The target is a type II toxin-antitoxin system death-on-curing family toxin from a Rhodothermaceae bacterium.

Target sequence: MITRDHYRVELRDALRANQLAVGAKSRVLRESDLLSALGRPYHGYHESIYEKAAALVHAIIFNHAFFDGNKRTALYLVELLLKKSGYKLLGSDAEIYQNFCFVAAGKLSYEGLKEWLESIIVPLD

Starting binder sequence: SVEYTFIKRMVYFVPDKKLKRQIRSLLKQYENGEISEDEFIELTLQALNESGFDGDAPPADDN

Co-folded model of the target and the binder:
Amino acid sequence: MITRDHYRVELRDALRANQLAVGAKSRVLRESDLLSALGRPYHGYHESIYEKAAALVHAIIFNHAFFDGNKRTALYLVELLLKKSGYKLLGSDAEIYQNFCFVAAGKLSYEGLKEWLESIIVPLD
Amino acid sequence: SVEYTFIKRMVYFVPDKKLKRQIRSLLKQYENGEISEDEFIELTLQALNESGFDGDAPPADDN
């Protein structure tokens, strides 16, 4: 079975993700920036699941879509995107955290993030 | 569930040591069948609500 349907992460998913990440202090900084970040995987030439995952994670973290919990929110959203699209994320918690911190610090570009994700995203069995 | 898988992984991201210990304790209780998934999620949210500042907050400024 071959499918190319990739799940489109929605605003409700992002709001839930940040609530699970930080609880009642969950807060969007600017809704327009969040909506822009959520749309990024589906603009331009992000055809593969790796490109979409990298675009999503980079936009949420580097552009600081939420007041707090952006790395954790990005984790929830990328895992949701992958699972609903037929994939899963390997890698240790420490490895994922380190790369997400590099994105937040501006030390890991979209391209570098994509290359790393290519090494740890695999199809669901 | 998505919530369990996420919380299990995201606890590594939690900078506050007290909160990290609380969530890990809740994870063990759920994994041992001592609480339901709904209870696990609710208690985790309560721990987050009671905790102080996280550390994922946006930079205060560029200072």

Every structure and outcome described here is a computed prediction about the binding interface, with nothing measured in the laboratory.

What happens with Pro58Ile, in a binder loop where the proline rests against the target's His64? The result is a large predicted gain, and this design becomes the incumbent. Ile58 itself has no lasting contact. In the binder's first helix, however, Val2 reaches the target's Leu80 and Glu3 hydrogen-bonds to its Tyr76, while the binder's Asp54 leaves both the target's like-charged Asp68 and its salt bridge with Arg72. The benefit may be indirect, through a repositioned loop.

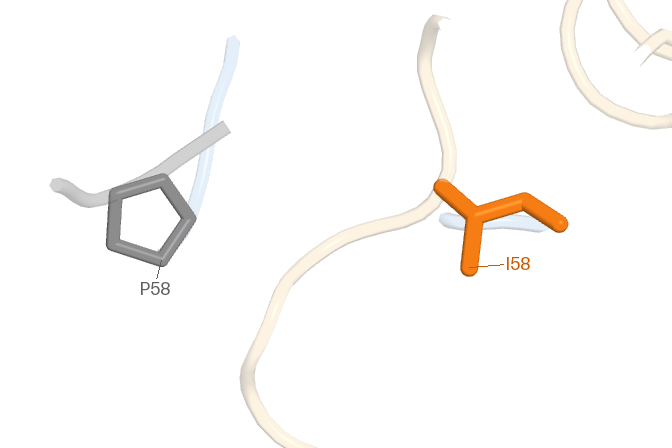
Pro58Ile, with the old binder overlaid on the new pose and the old side chain gray, the new one orange and target residues blue, though none is near enough to appear here. In every panel, a dashed line is a polar contact in that particular model; the discussion ignores those that don't recur across predictions.

How does Gly55Ala fare, given that this loop glycine has no regular partner on the target? It is predicted to bind worse. Ala55 touches the target's Arg72 and makes a backbone hydrogen bond to Asp68, but the binder's Leu48 lets go of the target's Ala21 and Gly23. The new contacts may cost more along the third helix than they return.

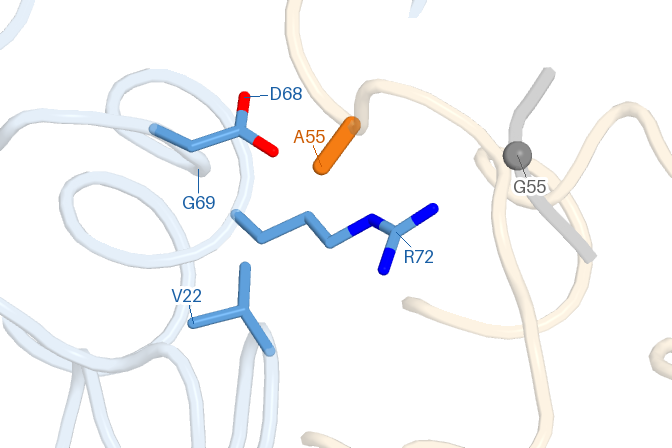
Gly55Ala near the target's Val22, Asp68, Gly69 and Arg72, with the old binder overlaid on the new pose.

What about Lys17Arg+Asn49Asp+Gly55Ala? Lys17, in the second helix, and Gly55 make no stable contact, while Asn49, in the third, lies against the target's Ala24 and hydrogen-bonds to its backbone. The predicted effect is negative. Arg17 finds no partner, Asp49 keeps only the hydrogen bond, and Ala55 repeats its earlier contacts, again with Leu48 slipping. The loss cannot be assigned to any single change.

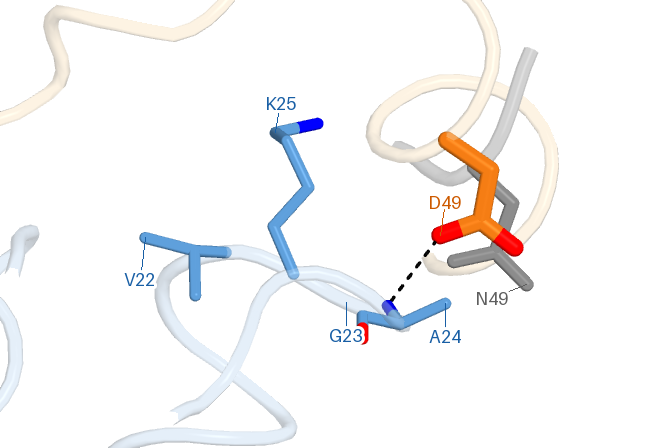
Asn49Asp beside the target's Val22, Gly23, Ala24 and Lys25.

In the first helix, Met10 leans on the target's Arg72, so what does Met10Phe do? It brings a large predicted loss. The ring adds contacts with the target's Leu20 and Ala21, but the binder's Val2 loses Leu80 and Lys83, and Glu3 its hydrogen bond to Tyr76. A rigid ring in space already served by the binder's Phe6 plausibly shifts the helix.

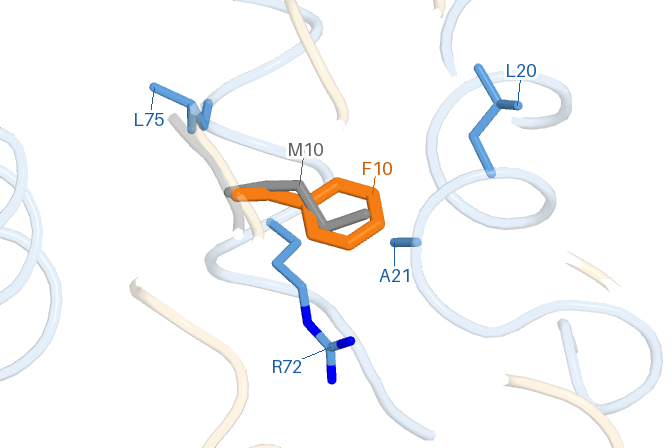
Met10Phe among the target's Leu20, Ala21, Arg72 and Leu75.

What does Asn49Asp do alone, replacing the amide that touches and hydrogen-bonds to the target's Ala24? This design is predicted to bind much worse. Asp49 keeps both interactions, so local contacts do not explain the result. Farther off, the binder's Arg9 loses a hydrogen bond to the target's Leu90 backbone, and Asp54 again approaches the target's Asp68.

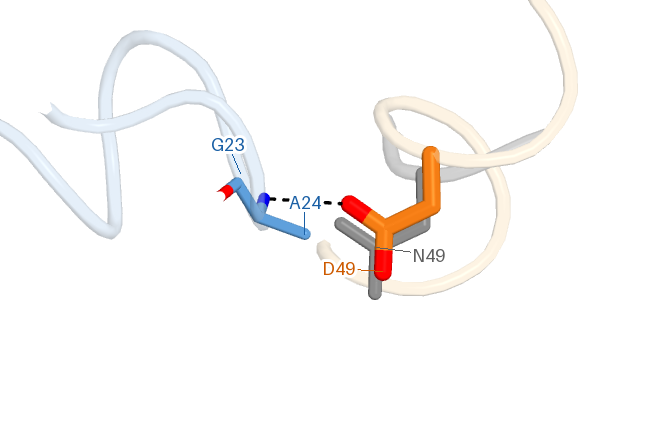
Asn49Asp next to the target's Gly23 and Ala24.

Phe53 sits in the binder's loop without a consistent target contact; how does Phe53Asp compare? Predicted binding is essentially unchanged. Asp53 forms a salt bridge with the target's Arg72 and a backbone hydrogen bond to Lys25, while the binder's Leu48 loses the target's Ala21. These effects may cancel, and the incumbent stays.

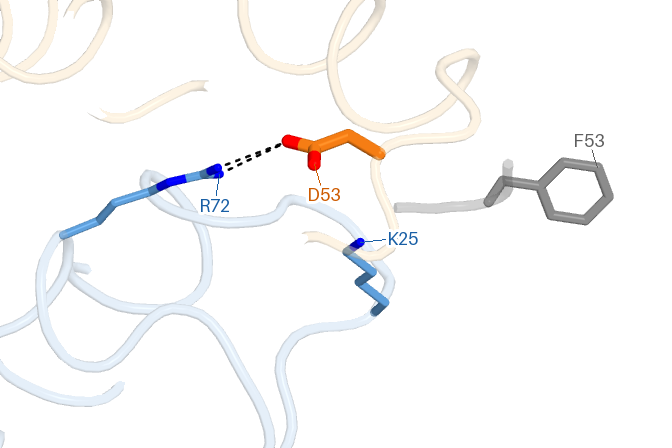
Phe53Asp with the target's Lys25 and Arg72, the old binder overlaid on the new pose.

And Ala57Glu, at another loop position that holds nothing firmly in the incumbent? The predicted effect is strongly negative. Glu57 lies against the target's Asp68, and the binder's Asp54 moves near it too. Crowding acids together is a likely cost, and the first helix also loses its hydrogen bonds to the target's Tyr76 and Leu90.

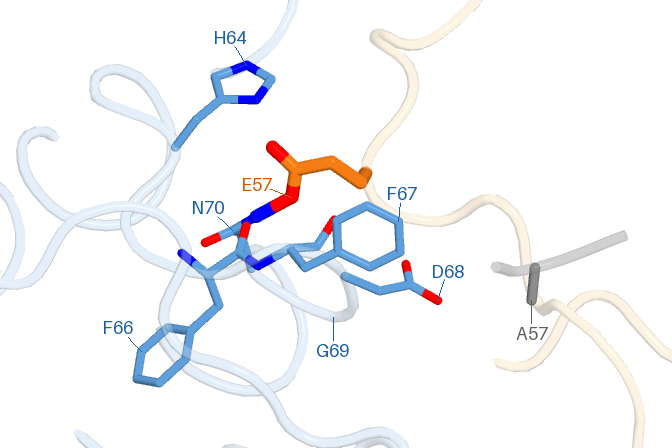
Ala57Glu by the target's His64, Phe66, Phe67, Asp68, Gly69 and Asn70, with the old binder overlaid on the new pose.

What follows from Glu3Tyr, where the glutamate forms a salt bridge with the target's Arg16 and a hydrogen bond with Tyr76? A large predicted loss follows. Tyr3 settles against the target's Leu20 and keeps neither polar interaction. Nonpolar contact seems a poor substitute for a carboxylate paired with an arginine.

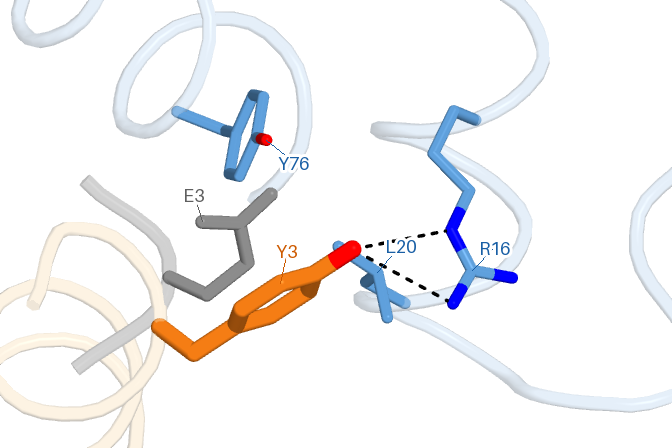
Glu3Tyr near the target's Arg16, Leu20 and Tyr76.

Where does Asn49Asp+Gly55Ala+Ile58Pro lead? Of the old residues, only Asn49 holds the target, at Ala24. The prediction is about level with the incumbent, which stays. Asp49 keeps Ala24, Ala55 meets the target's Asp68 and Arg72, Pro58 has no settled partner, and the binder's Asp56 gains a salt bridge to the target's Lys71. Two changes that each gave predicted losses, combined with undoing a predicted gain, come out even, so these effects evidently do not simply add.

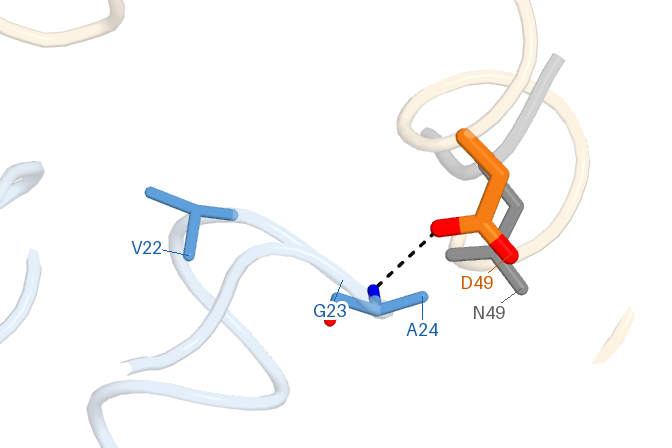
Asn49Asp alongside the target's Val22, Gly23 and Ala24.

Phe6, in the first helix, nestles among the target's Leu20, Ala21, Arg72, Leu75 and Tyr76; what comes of Phe6Trp? The design is predicted to bind far worse. Trp6 keeps most of those neighbors and hydrogen-bonds to the Arg72 backbone, but the binder's Leu48 loses the target's Ala21 and Val22, and Arg9 fits less closely against the target's Asp93. The larger ring probably pushes neighboring binder residues out of place.

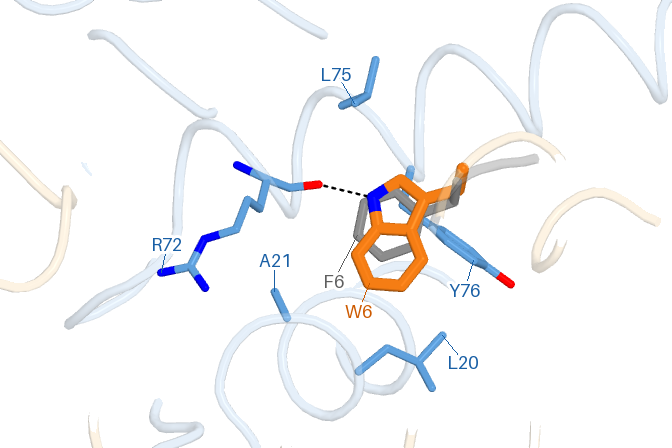
Phe6Trp surrounded by the target's Leu20, Ala21, Arg72, Leu75 and Tyr76.

What of Phe13Leu, farther along that helix, where the ring touches the target's Lys71, Arg72, Leu75, Ile96, Tyr97 and Phe100? The predicted loss is large. No reliable bound arrangement emerges, so the leucine's contacts are unknown. Presumably its smaller, branched side chain cannot cover the surface that the flat ring does.

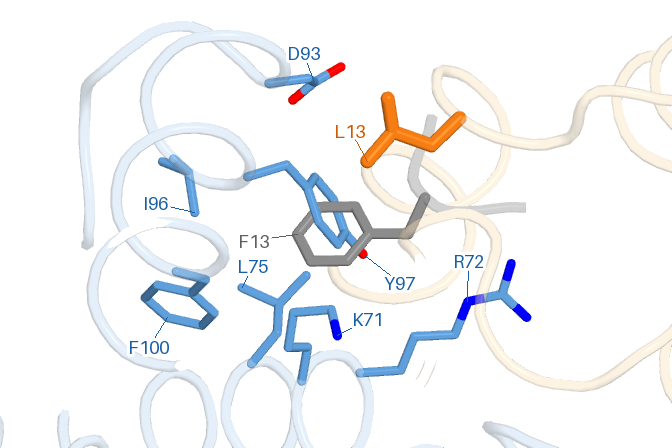
Phe13Leu with the target's Lys71, Arg72, Leu75, Asp93, Ile96, Tyr97 and Phe100.

How does the interface respond to Arg9Leu? This first-helix arginine lies along the target's Leu75 and Ile96, forms salt bridges with Glu79 and Asp93, and hydrogen-bonds to the backbone of Leu89, Leu90 and Gly91. The predicted effect is sharply negative, and the binder can no longer be placed with confidence. Leucine has neither charge nor side-chain hydrogen-bond donors, so this polar network is likely lost.

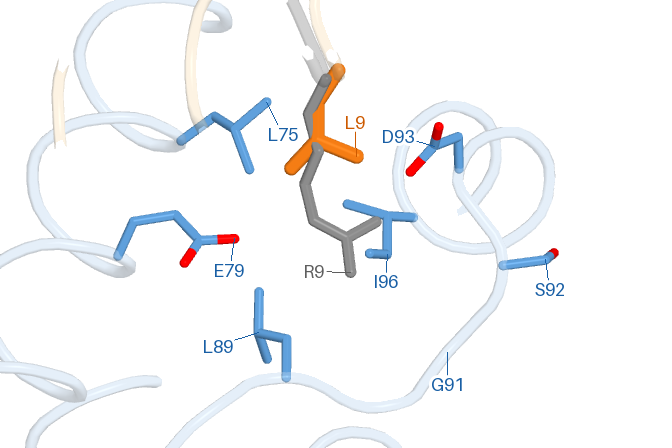
Arg9Leu among the target's Leu75, Glu79, Leu89, Gly91, Asp93 and Ile96.

In the third helix, Leu48 covers the target's Ala21, Val22 and Gly23, so what does Leu48Lys bring? It brings a large predicted loss. Lys48 touches Ala21 and hydrogen-bonds to its backbone, but gives up the rest of the patch and places a positive charge near the target's Arg72. Repulsion and poorer nonpolar coverage probably both contribute.

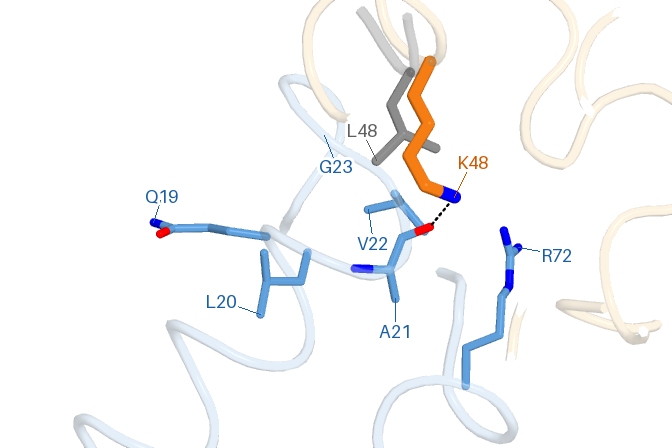
Leu48Lys near the target's Leu20, Ala21, Val22, Gly23 and Arg72.

What happens with Pro15Ser+Gly55Ala+Ile58Pro, at three loop positions with no persistent target contact? This combination is predicted to bind better and becomes the incumbent. Ser15 grazes the target's Arg72, Pro58 brushes Tyr97, and Ala55 again touches Arg72 and bonds through its backbone to Asp68. The binder's Asp56 pairs with the target's Lys71. The earlier step that came out even shares Ala55 and Pro58, so the difference could lie in gaining Ser15, keeping Asn49, or both.

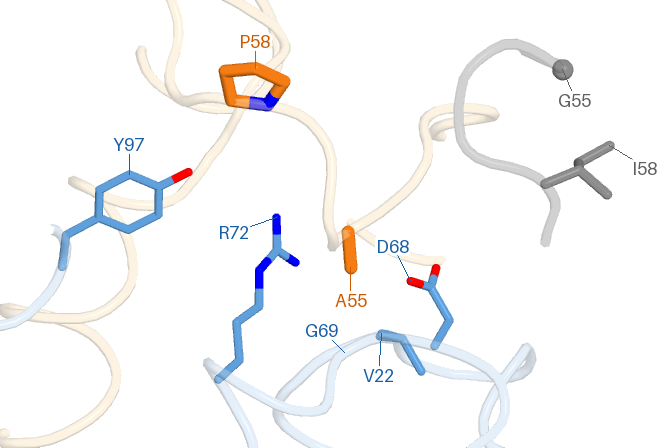
Gly55Ala and Ile58Pro with the target's Val22, Asp68, Gly69, Arg72 and Tyr97, the old binder overlaid on the new pose.

With Ala55 now touching the target's Arg72 and hydrogen-bonding to Asp68, how does Ala55Leu fare? The predicted effect is negative. Leu55 only skims Arg72 and lacks the hydrogen bond, and the binder's Phe53 loses a backbone hydrogen bond to the target's Lys25. The bulkier side chain may keep the loop from lying close.

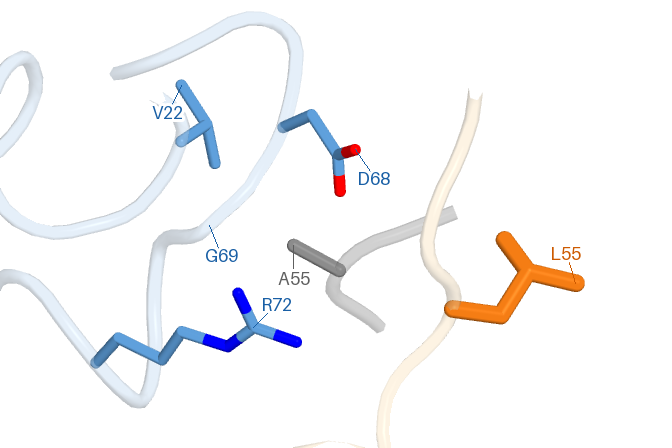
Ala55Leu beside the target's Val22, Asp68, Gly69 and Arg72.

What does Phe53Asp do in this incumbent, where the phenylalanine's backbone hydrogen-bonds to the target's Lys25? This time there is a predicted gain, and the change is carried forward. Asp53 forms a salt bridge with the target's Arg72, although the Lys25 bond goes, as do the links from the binder's Ala55 to Asp68 and Asp56 to Lys71. The same bridge brought no net benefit earlier, so its value seems to depend on the surrounding loop.

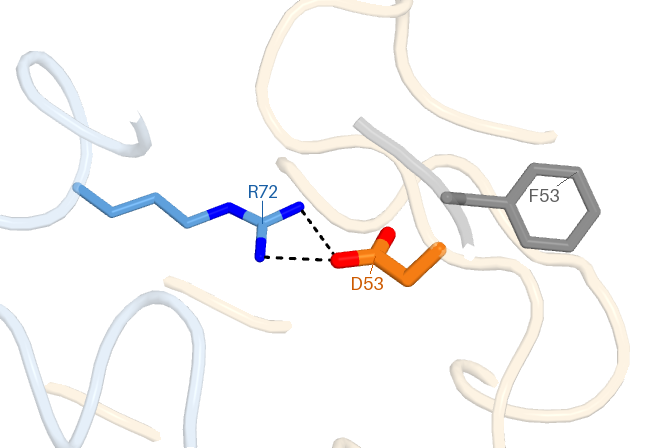
Phe53Asp and the target's Arg72.

What about Glu3Lys+Thr5Lys+Leu45His? Glu3 engages the target's Arg16 and Tyr76, Thr5 lightly touches Glu79, and Leu45, in the third helix, rests on Leu20. The design is predicted to bind much worse, and no dependable complex is obtained. Reversing the charge opposite Arg16 and putting a polar ring against Leu20 are both plausible causes, but this step cannot separate the three changes.

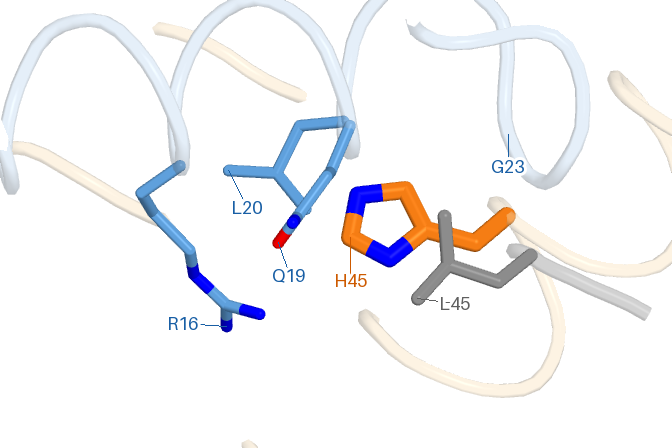
Leu45His near the target's Arg16, Gln19, Leu20 and Gly23, with the variant overlaid on the earlier design's pose.

The best design overall carries Pro15Ser+Phe53Asp+Gly55Ala, with Pro58 back in place. It is predicted to bind far better than the starting binder, and its modelled interface is a confident one.

Final binder sequence: SVEYTFIKRMVYFVSDKKLKRQIRSLLKQYENGEISEDEFIELTLQALNESGDDADAPPADDN

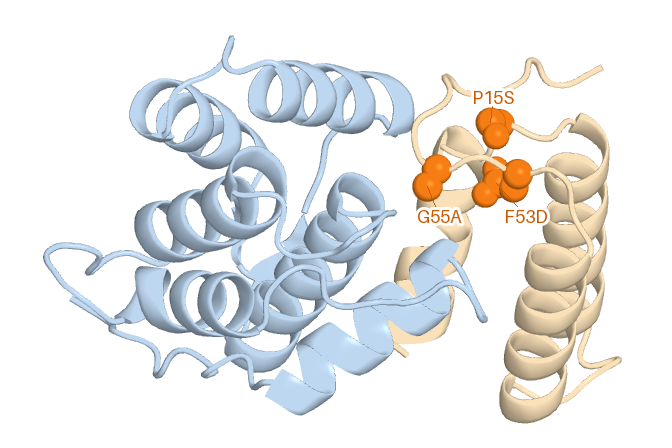
The whole final complex, with the target pale blue, the binder pale orange and the side chains that differ from the start shown as orange spheres.

So what does this target want from a binder? The predictions favor a first helix that carries most of the interface. Binder position 9 calls for arginine, reaching the target's Glu79, Asp93 and the backbone from Leu89 to Gly91. Positions 6 and 13 suit phenylalanine on the surface around the target's Leu75, position 3 an acid facing Arg16, and position 10 a flexible methionine beside Arg72. The binder's Val2 and Tyr12 extend the contact to the target's Tyr76 and Tyr97, though neither is varied here.

In the third helix, the predictions favor leucine at 48 against the target's Val22 and a neutral asparagine at 49 by Ala24, with Leu45 left on the target's Leu20. In the loop they favor a small residue at 55 and an acid at 53 facing the target's Arg72, though only in a suitable combination. They argue against extra bulk at 6, 10 or 55, leucine at 9 or 13, a positive charge at 48 and another acid at 57 beside the target's Asp68. Added contacts often come at the expense of others, so each change is best judged across the whole predicted interface.